# Fitting a nanobody to CLPS1

A binder at this site has to reconcile different chemistries: nonpolar side chains that favor burial, alongside backbone groups and charges that need polar partners once water is displaced. The target is the chloroplastic ATP-dependent Clp protease adapter protein CLPS1 of *Chlamydomonas reinhardtii*, and the binder is a nanobody. All structures and binding effects here are model predictions, not experimental findings.

Target sequence: AKGGVMDAPTTTQQPASGVERSQKRPPIYKVLLHNDNYNKREYVVKVLLKVVEQITVDDAVTCMQEAHETGVALVVACPQDNAERYCEGLRLNGLTSTIEPGGC

Starting nanobody: QVQLVETGGGLVQPGGSLRLSCTASGFTFSKAYMNWVRQAPGKGLEWLSSINNRGSSTLYADSVKGRFTISRDNAKNTLYLQMNSLQPDDTAVYFCAKVPDVSDSGDENYWGQGTQVTVSS

Predicted complex (target, then binder):
């Protein structure tokens, strides 16, 4: 069957023809947790679970450990409003958090 | 080189279901956080859902919560979006997107070419 001779897809990183894309990037922000020399490990995990309620205990422990070992860990990637809320919540509980792009 | 290829779009009647797939290559899929976004005709990009690298933590936009389910199969380097109870407002091009690694300093997100979903009587 051939209206299309083409049997292999042409791979691009752009939308198909006929769809106008806005100049906006995807509205995705990273919420980061930074190393913390002041709070106990158990407290960091407790705060993560309280503020970012959808993550599991294992995810929270992994984030805490990664921040400790490498200096920074990704907690969640989400829209700006969620990211700002999570970042503010983490900071209000004494943790060091930022978002990218932007800041909280 | 990062490549993401979305498939599974098509024409469906209101109330119907579709499952989208996104096949990934050129990076360690099992370490990457992934997202689904969409763009309706004449509109900007709308974030739909996020999933962490392990598939254990997910987040949804209010507009799709309860109807759409994000999942991943790290052994197959594939991200999925199960879409149920589709309505005409869900008509859009759907893209999967890779979140840049923590070590990357740019704002760059990689995304695929998209797959068209059309919900019409």
């Amino acid at each position: 069957a051939k209206g299309g001779v083409m049997d292999a897809p042409t791979t691009t990183q752009q939308p198909a023809s006929g769809v106008e894309r806005s100049q906006k990037r995807p509205p995705i922000y990273k919420v980061l947790l930074h190393n913390d020399n002041y709070n106990k490990r158990e407290y960091v995990v407790k705060v993560l679970l309280k503020v970012v309620e959808q993550i599991t205990v294992d995810d929270a422990v992994t984030c805490m450990q990664e921040a400790h070992e490498t200096g920074v860990a990704l907690v969640v990637a989400c829209p700006q409003d969620n990211a700002e809320r999570y970042c503010e919540g983490l900071r209000l509980n004494g943790l060091t958090s930022t978002i990218e792009p932007g800041g909280c | 080189q990062v490549q993401l290829v979305e498939t599974g779009g098509g024409l469906v009647q209101p109330g119907g279901s579709l499952r989208l797939s996104c096949t990934a290559s050129g990076f360690t899929f099992s370490k990457a956080y992934m997202n689904w976004v969409r763009q309706a005709p004449g509109k900007g990009l709308e974030w739909l859902s996020s999933i962490n690298n392990r598939g254990s933590s997910t987040l949804y936009a209010d507009s799709v919560k309860g109807r759409f389910t994000i999942s991943r199969d790290n052994a197959k380097n594939t991200l999925y979006l199960q879409m149920n109870s589709l309505q005409p407002d869900d008509t859009a091009v759907y893209f999967c997107a890779k979140v840049p690694d923590v070590s990357d300093s740019g704002d760059e997100n990689y995304w695929g070419q998209g797959t068209q979903v059309t919900v019409s009587s």

Numbering is sequential along each chain and follows no antibody scheme. Each variant is made from, and compared with, the incumbent, the best design so far.

## 1. P100W/N109V

P100W/N109V is predicted to render the binder less potent. In CDR3, P100 only grazes target K30, whereas tryptophan lies against target R25, K30 and P101. V109 keeps the asparagine's contact with target P26 and adds R25. The binder shifts, however, separating its V99 from target K30 and its V102 from target V72. Those losses may outweigh the new packing, though neither substitution can be blamed alone. The starting design remains the incumbent.

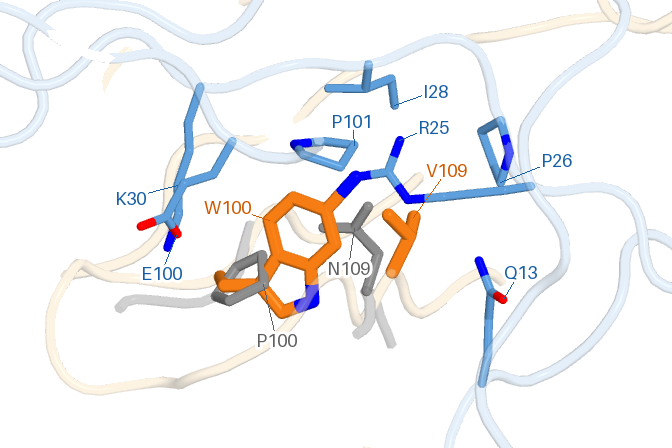
P100W/N109V, with old side chains in gray, new ones in orange, and target residues including R25, P26, K30 and P101 in blue. In every panel, a dashed line is a polar contact in that particular model; some don't hold up in repeat predictions, and the text doesn't count them.

## 2. L59Y

I'd call L59Y a heavy loser for predicted binding. L59 in CDR2 lightly brushes target Q54, C78, N82 and Y86. With tyrosine, the complex cannot be placed reliably, so there are no new contacts to interpret. The ring may be too bulky, and leucine stays.

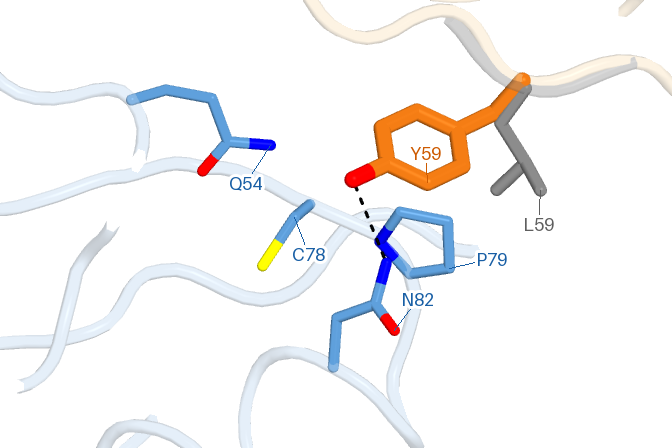
L59Y near target Q54, C78, P79 and N82, with the old binder overlaid on the new pose.

## 3. V102Y

Built from the incumbent, V102Y is modelled as the weaker binder. This CDR3 valine nestles against target L32, V72 and L74, while tyrosine retains only V72. The binder moves, and its D101 loses a backbone hydrogen bond to target K30. I infer that the patch suits an aliphatic side chain better than a long aromatic one. Valine is kept.

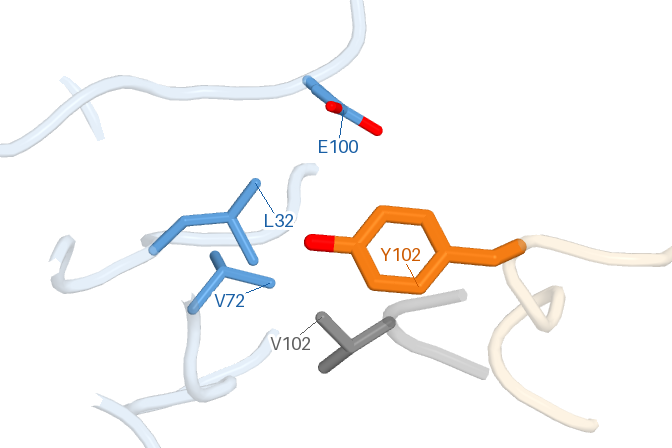
V102Y beside target L32, V72 and E100, with the old binder superimposed on the new pose.

## 4. N109D

The N109D variant's predicted affinity rises above the incumbent's. N109 in CDR3 rests against target P26, whereas aspartate only skims target K24 and R25. In the adjusted pose, binder G112 gains a backbone hydrogen bond to target R21. A negative charge may suit this basic stretch, although no salt bridge appears. N109D is carried forward.

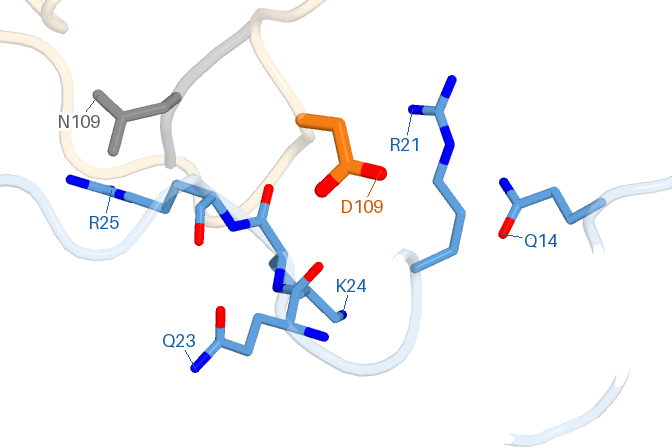
N109D near target R21, K24 and R25, with the old binder overlaid on the new pose.

## 5. S57I

S57I renders the binder far less potent in the prediction. In the incumbent, S57 of CDR2 touches target I55 and hydrogen-bonds to target D59. Isoleucine yields no trustworthy binding arrangement. Replacing a hydroxyl with nonpolar bulk beside a carboxylate is a plausible cause, and the substitution is dropped.

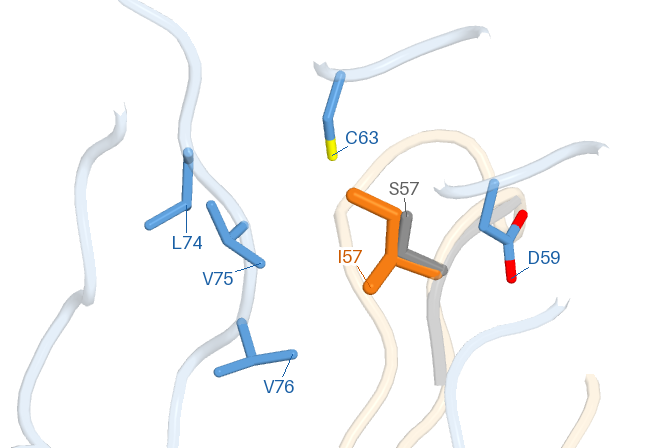
S57I with target D59, L74, V75 and V76, the old binder laid over the new pose.

## 6. Y33W/D109N

I'd call Y33W/D109N a loser for computed binding. In CDR1, tryptophan preserves the tyrosine's packing against target L74, V75 and V76 but loses its hydrogen bond to the L74 backbone. The restored N109 replaces the aspartate's glancing contacts with hydrogen bonds to the target backbone at R21 and K24, plus packing against R25 and P26. Meanwhile, binder W111 and G112 let go of target R21. Either substitution could be responsible, and neither is kept.

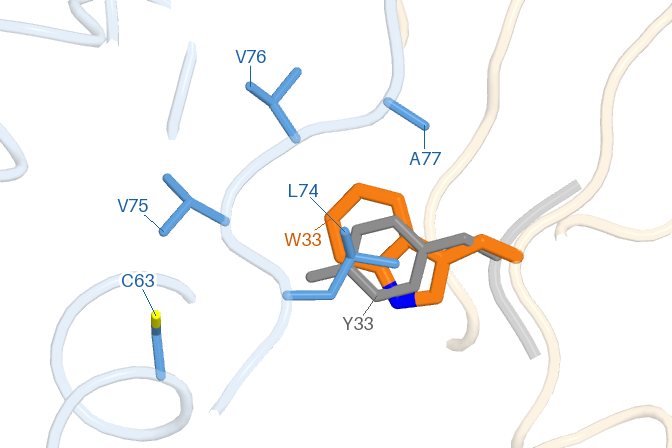
Y33W beside target C63, L74, V75, V76 and A77.

## 7. D107Y

The D107Y variant is expected to bind more weakly than the incumbent it comes from. Both side chains at this CDR3 position merely brush target R25, so the ring finds little to rest on. As the binder repositions, its P100 and G112 lose backbone hydrogen bonds to target K30 and R21, respectively. Removing negative charge near the basic stretch may also matter. D107 stays.

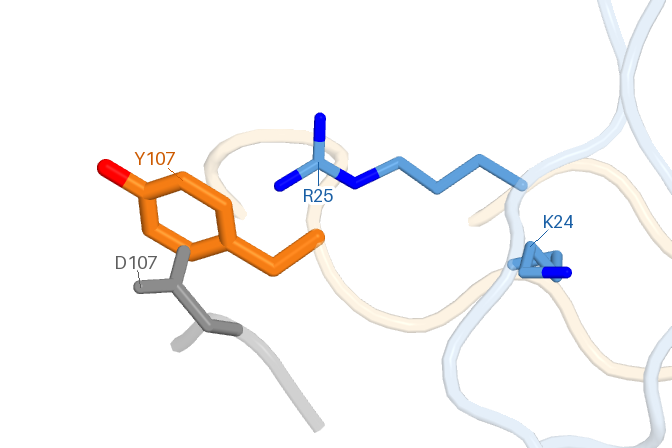
D107Y near target K24 and R25.

## 8. S57T/D104A

The modelled affinity of S57T/D104A climbs above the incumbent's. Threonine keeps the serine's contact with target I55 and hydrogen bond to target D59, adding packing against target Q54 and a backbone hydrogen bond to D59. Position 104 in CDR3 has no persistent target contact before or after. The contacts point toward threonine, but this variant cannot separate the substitutions. Both are carried forward.

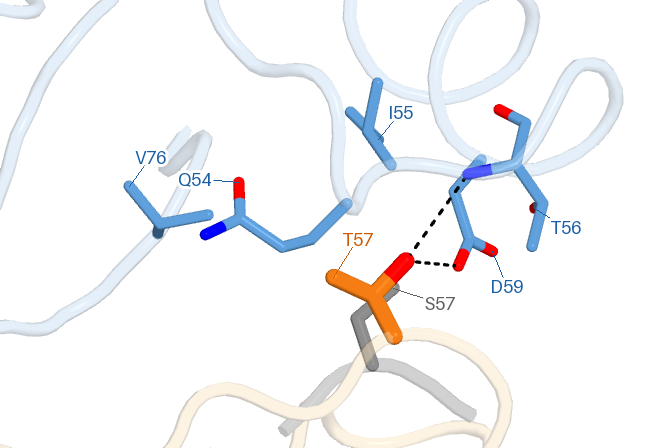
S57T among target Q54, I55, T56, D59 and V76.

## 9. T28P

T28P is predicted to make the binder more potent. Neither residue at this CDR1 position steadily touches the target, and binder W47 loses contact with target I28, so the contacts do not explain the gain. Proline restricts the backbone and might preorganize the loop. T28P joins the incumbent.

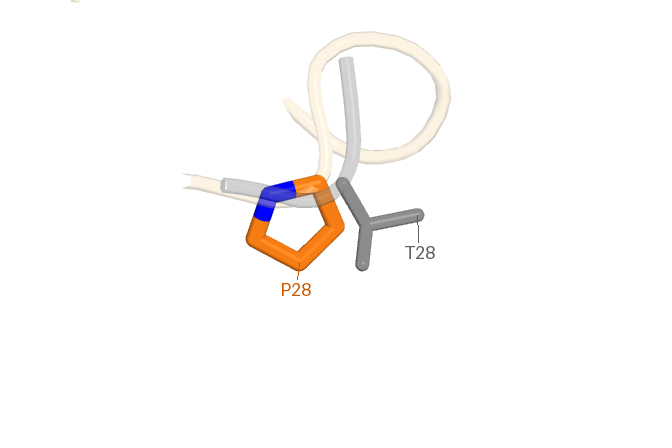
T28P, with no target residue close enough to be drawn.

## 10. T57M

I'd judge T57M a loser for predicted binding. Methionine keeps contact with target I55 and extends to target Q54 and V76, but gives up the hydrogen bond to target D59. Binder W47 also leaves target C78 as the pose changes. The broader packing apparently fails to repay these losses, so threonine stays.

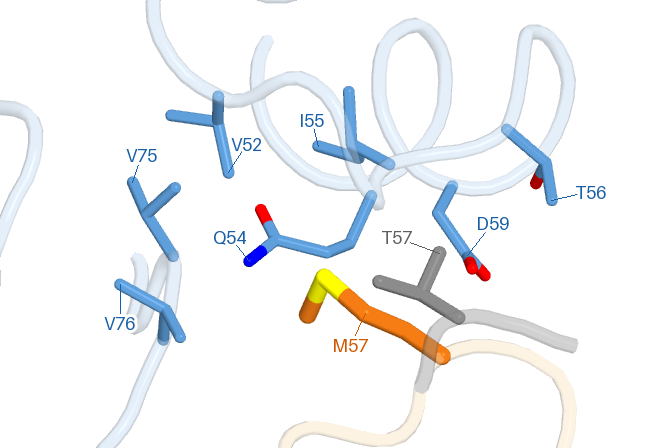
T57M among target residues including Q54, I55, D59 and V76.

## 11. T57S

Made from the incumbent, the T57S reversion is computed to be the weaker binder. Serine still touches target I55, but here it hydrogen-bonds to the target's Q54 backbone instead of D59. Binder L59 loses its packing against target Q54 and V76. Since A104 is unchanged, this supports a benefit from threonine itself, whose methyl group may help orient the hydroxyl. T57 is retained.

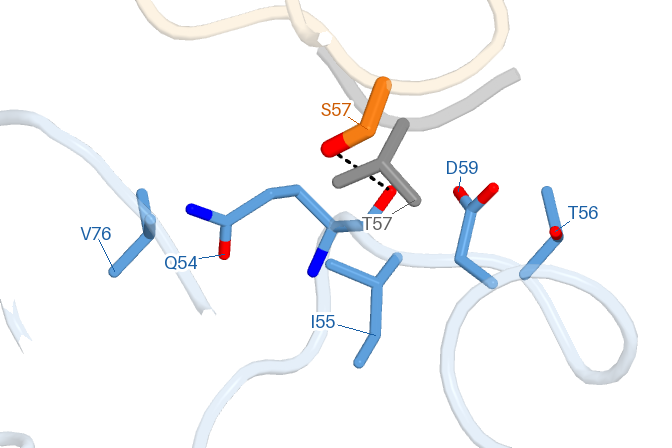
T57S beside target Q54, I55, T56, D59 and V76.

## 12. E108D

The E108D variant's expected affinity sinks below the incumbent's. E108 in CDR3 has no lasting target contact, while the shorter aspartate meets target R21 and S22 and forms a salt bridge with R21. In the altered pose, binder framework residues W47 and W111 lose target C78 and P26, respectively. The salt bridge may come at the cost of more useful packing. E108 stays.

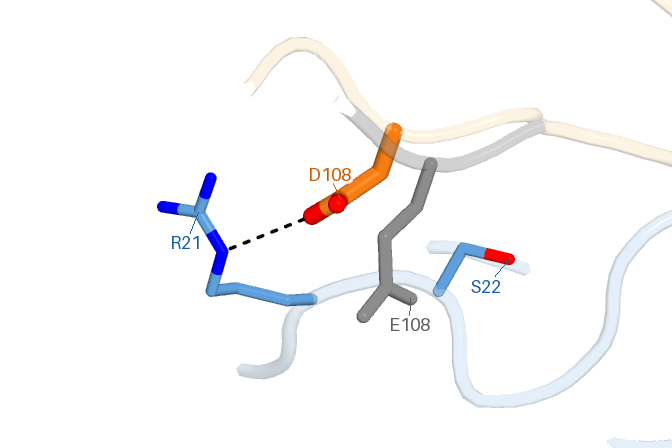
E108D with target R21 and S22, the old binder superimposed on the new pose.

## 13. Y33W

Y33W alone renders the binder less potent in the model. Tyrosine touches target L74 and hydrogen-bonds to its backbone. Tryptophan spreads across target L74 through A77 without that bond, and binder R54 loses its hydrogen bond to target T62. Together with variant 6, this suggests that the tyrosine hydroxyl is worth more than extra ring surface. Y33 is kept.

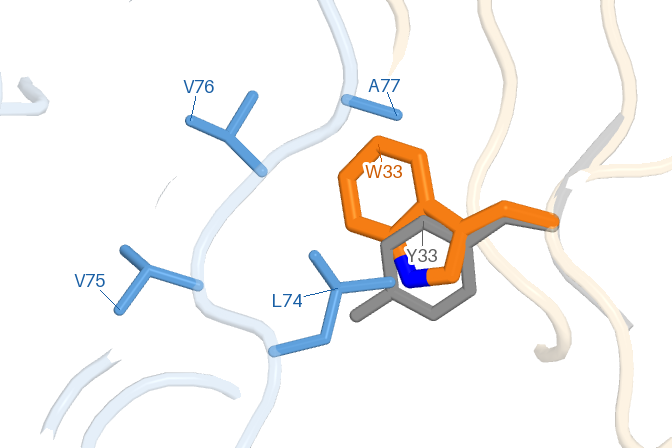
Y33W along target L74, V75, V76 and A77, with the old binder overlaid on the new pose.

## 14. S50V/R54H

I'd call S50V/R54H a loser for predicted binding, by a wide margin. In CDR2, valine touches target A77 but cannot make the serine's hydrogen bond to its backbone. Histidine only grazes target E66, forfeiting the arginine's salt bridge to target D59 and hydrogen bond to target T62. Binder N52 also loses target D59. Disruption of this polar network probably explains the result, though each substitution's share is unknown. Both are discarded.

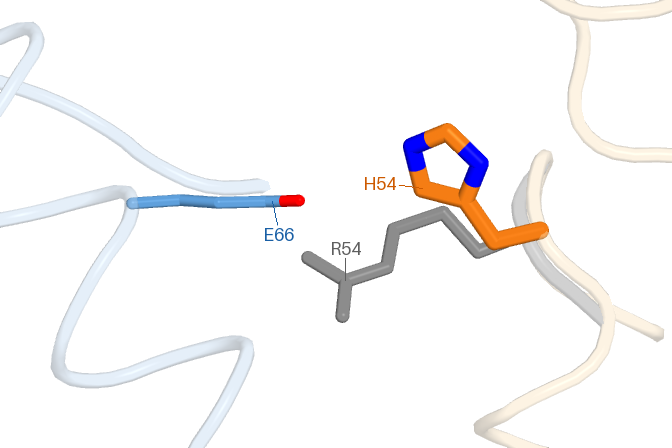
R54H near target E66, with the old binder laid over the new pose.

## 15. T57M/V102I

Built from the incumbent, T57M/V102I is predicted to be neither stronger nor weaker. Methionine again trades the hydrogen bond to target D59 for contact with target Q54 and V76. Isoleucine keeps the valine's contacts with target L32, V72 and L74 and adds A73. Because T57M alone is unfavorable, V102I appears to compensate, although it is untested on its own. The incumbent stands.

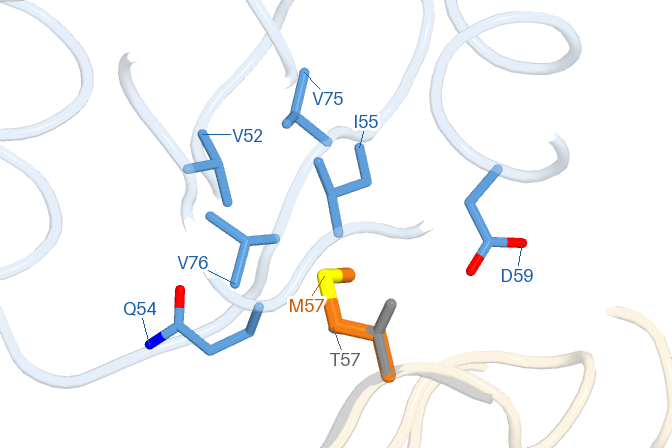
T57M near target Q54, I55, D59 and V76, with the old binder overlaid on the new pose.

## The resulting design

The best design carries T28P/S57T/D104A/N109D. It is predicted to bind far better than the starting nanobody, and its interface is modelled with confidence.

Final nanobody: QVQLVETGGGLVQPGGSLRLSCTASGFPFSKAYMNWVRQAPGKGLEWLSSINNRGSTTLYADSVKGRFTISRDNAKNTLYLQMNSLQPDDTAVYFCAKVPDVSASGDEDYWGQGTQVTVSS

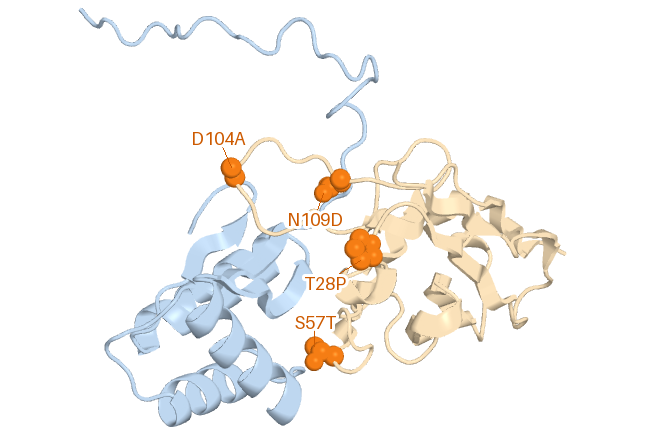
The whole final complex, with the target in pale blue, the binder in pale orange, and side chains that differ from the start as orange spheres.

## What this target wants

The predictions favor a polar CDR2 around target D59, with hydrogen bonds from binder N52, S56 and T57 and a salt bridge from binder R54. Threonine is the best residue tried at position 57. Along the target strand, they favor hydroxyls at binder Y33 and S50, which reach the backbone of target L74 and A77.

Nonpolar contacts complete the modelled fit. Binder position 102 suits valine, or possibly isoleucine, against target L32, V72 and L74. Binder L45, W47 and W111 cover target P27, C78/P79 and K24/P26, respectively, while the CDR3 backbone holds target K30. Aspartate is favored at binder positions 107 and 109 near the basic stretch, as is proline at position 28, away from the interface.

The predictions argue against larger aromatics at binder positions 33, 59, 102 and 107, and against stripping polar groups from CDR2. Added contacts alone are a poor guide, since several variants gain them locally, lose others elsewhere, and are expected to bind more weakly.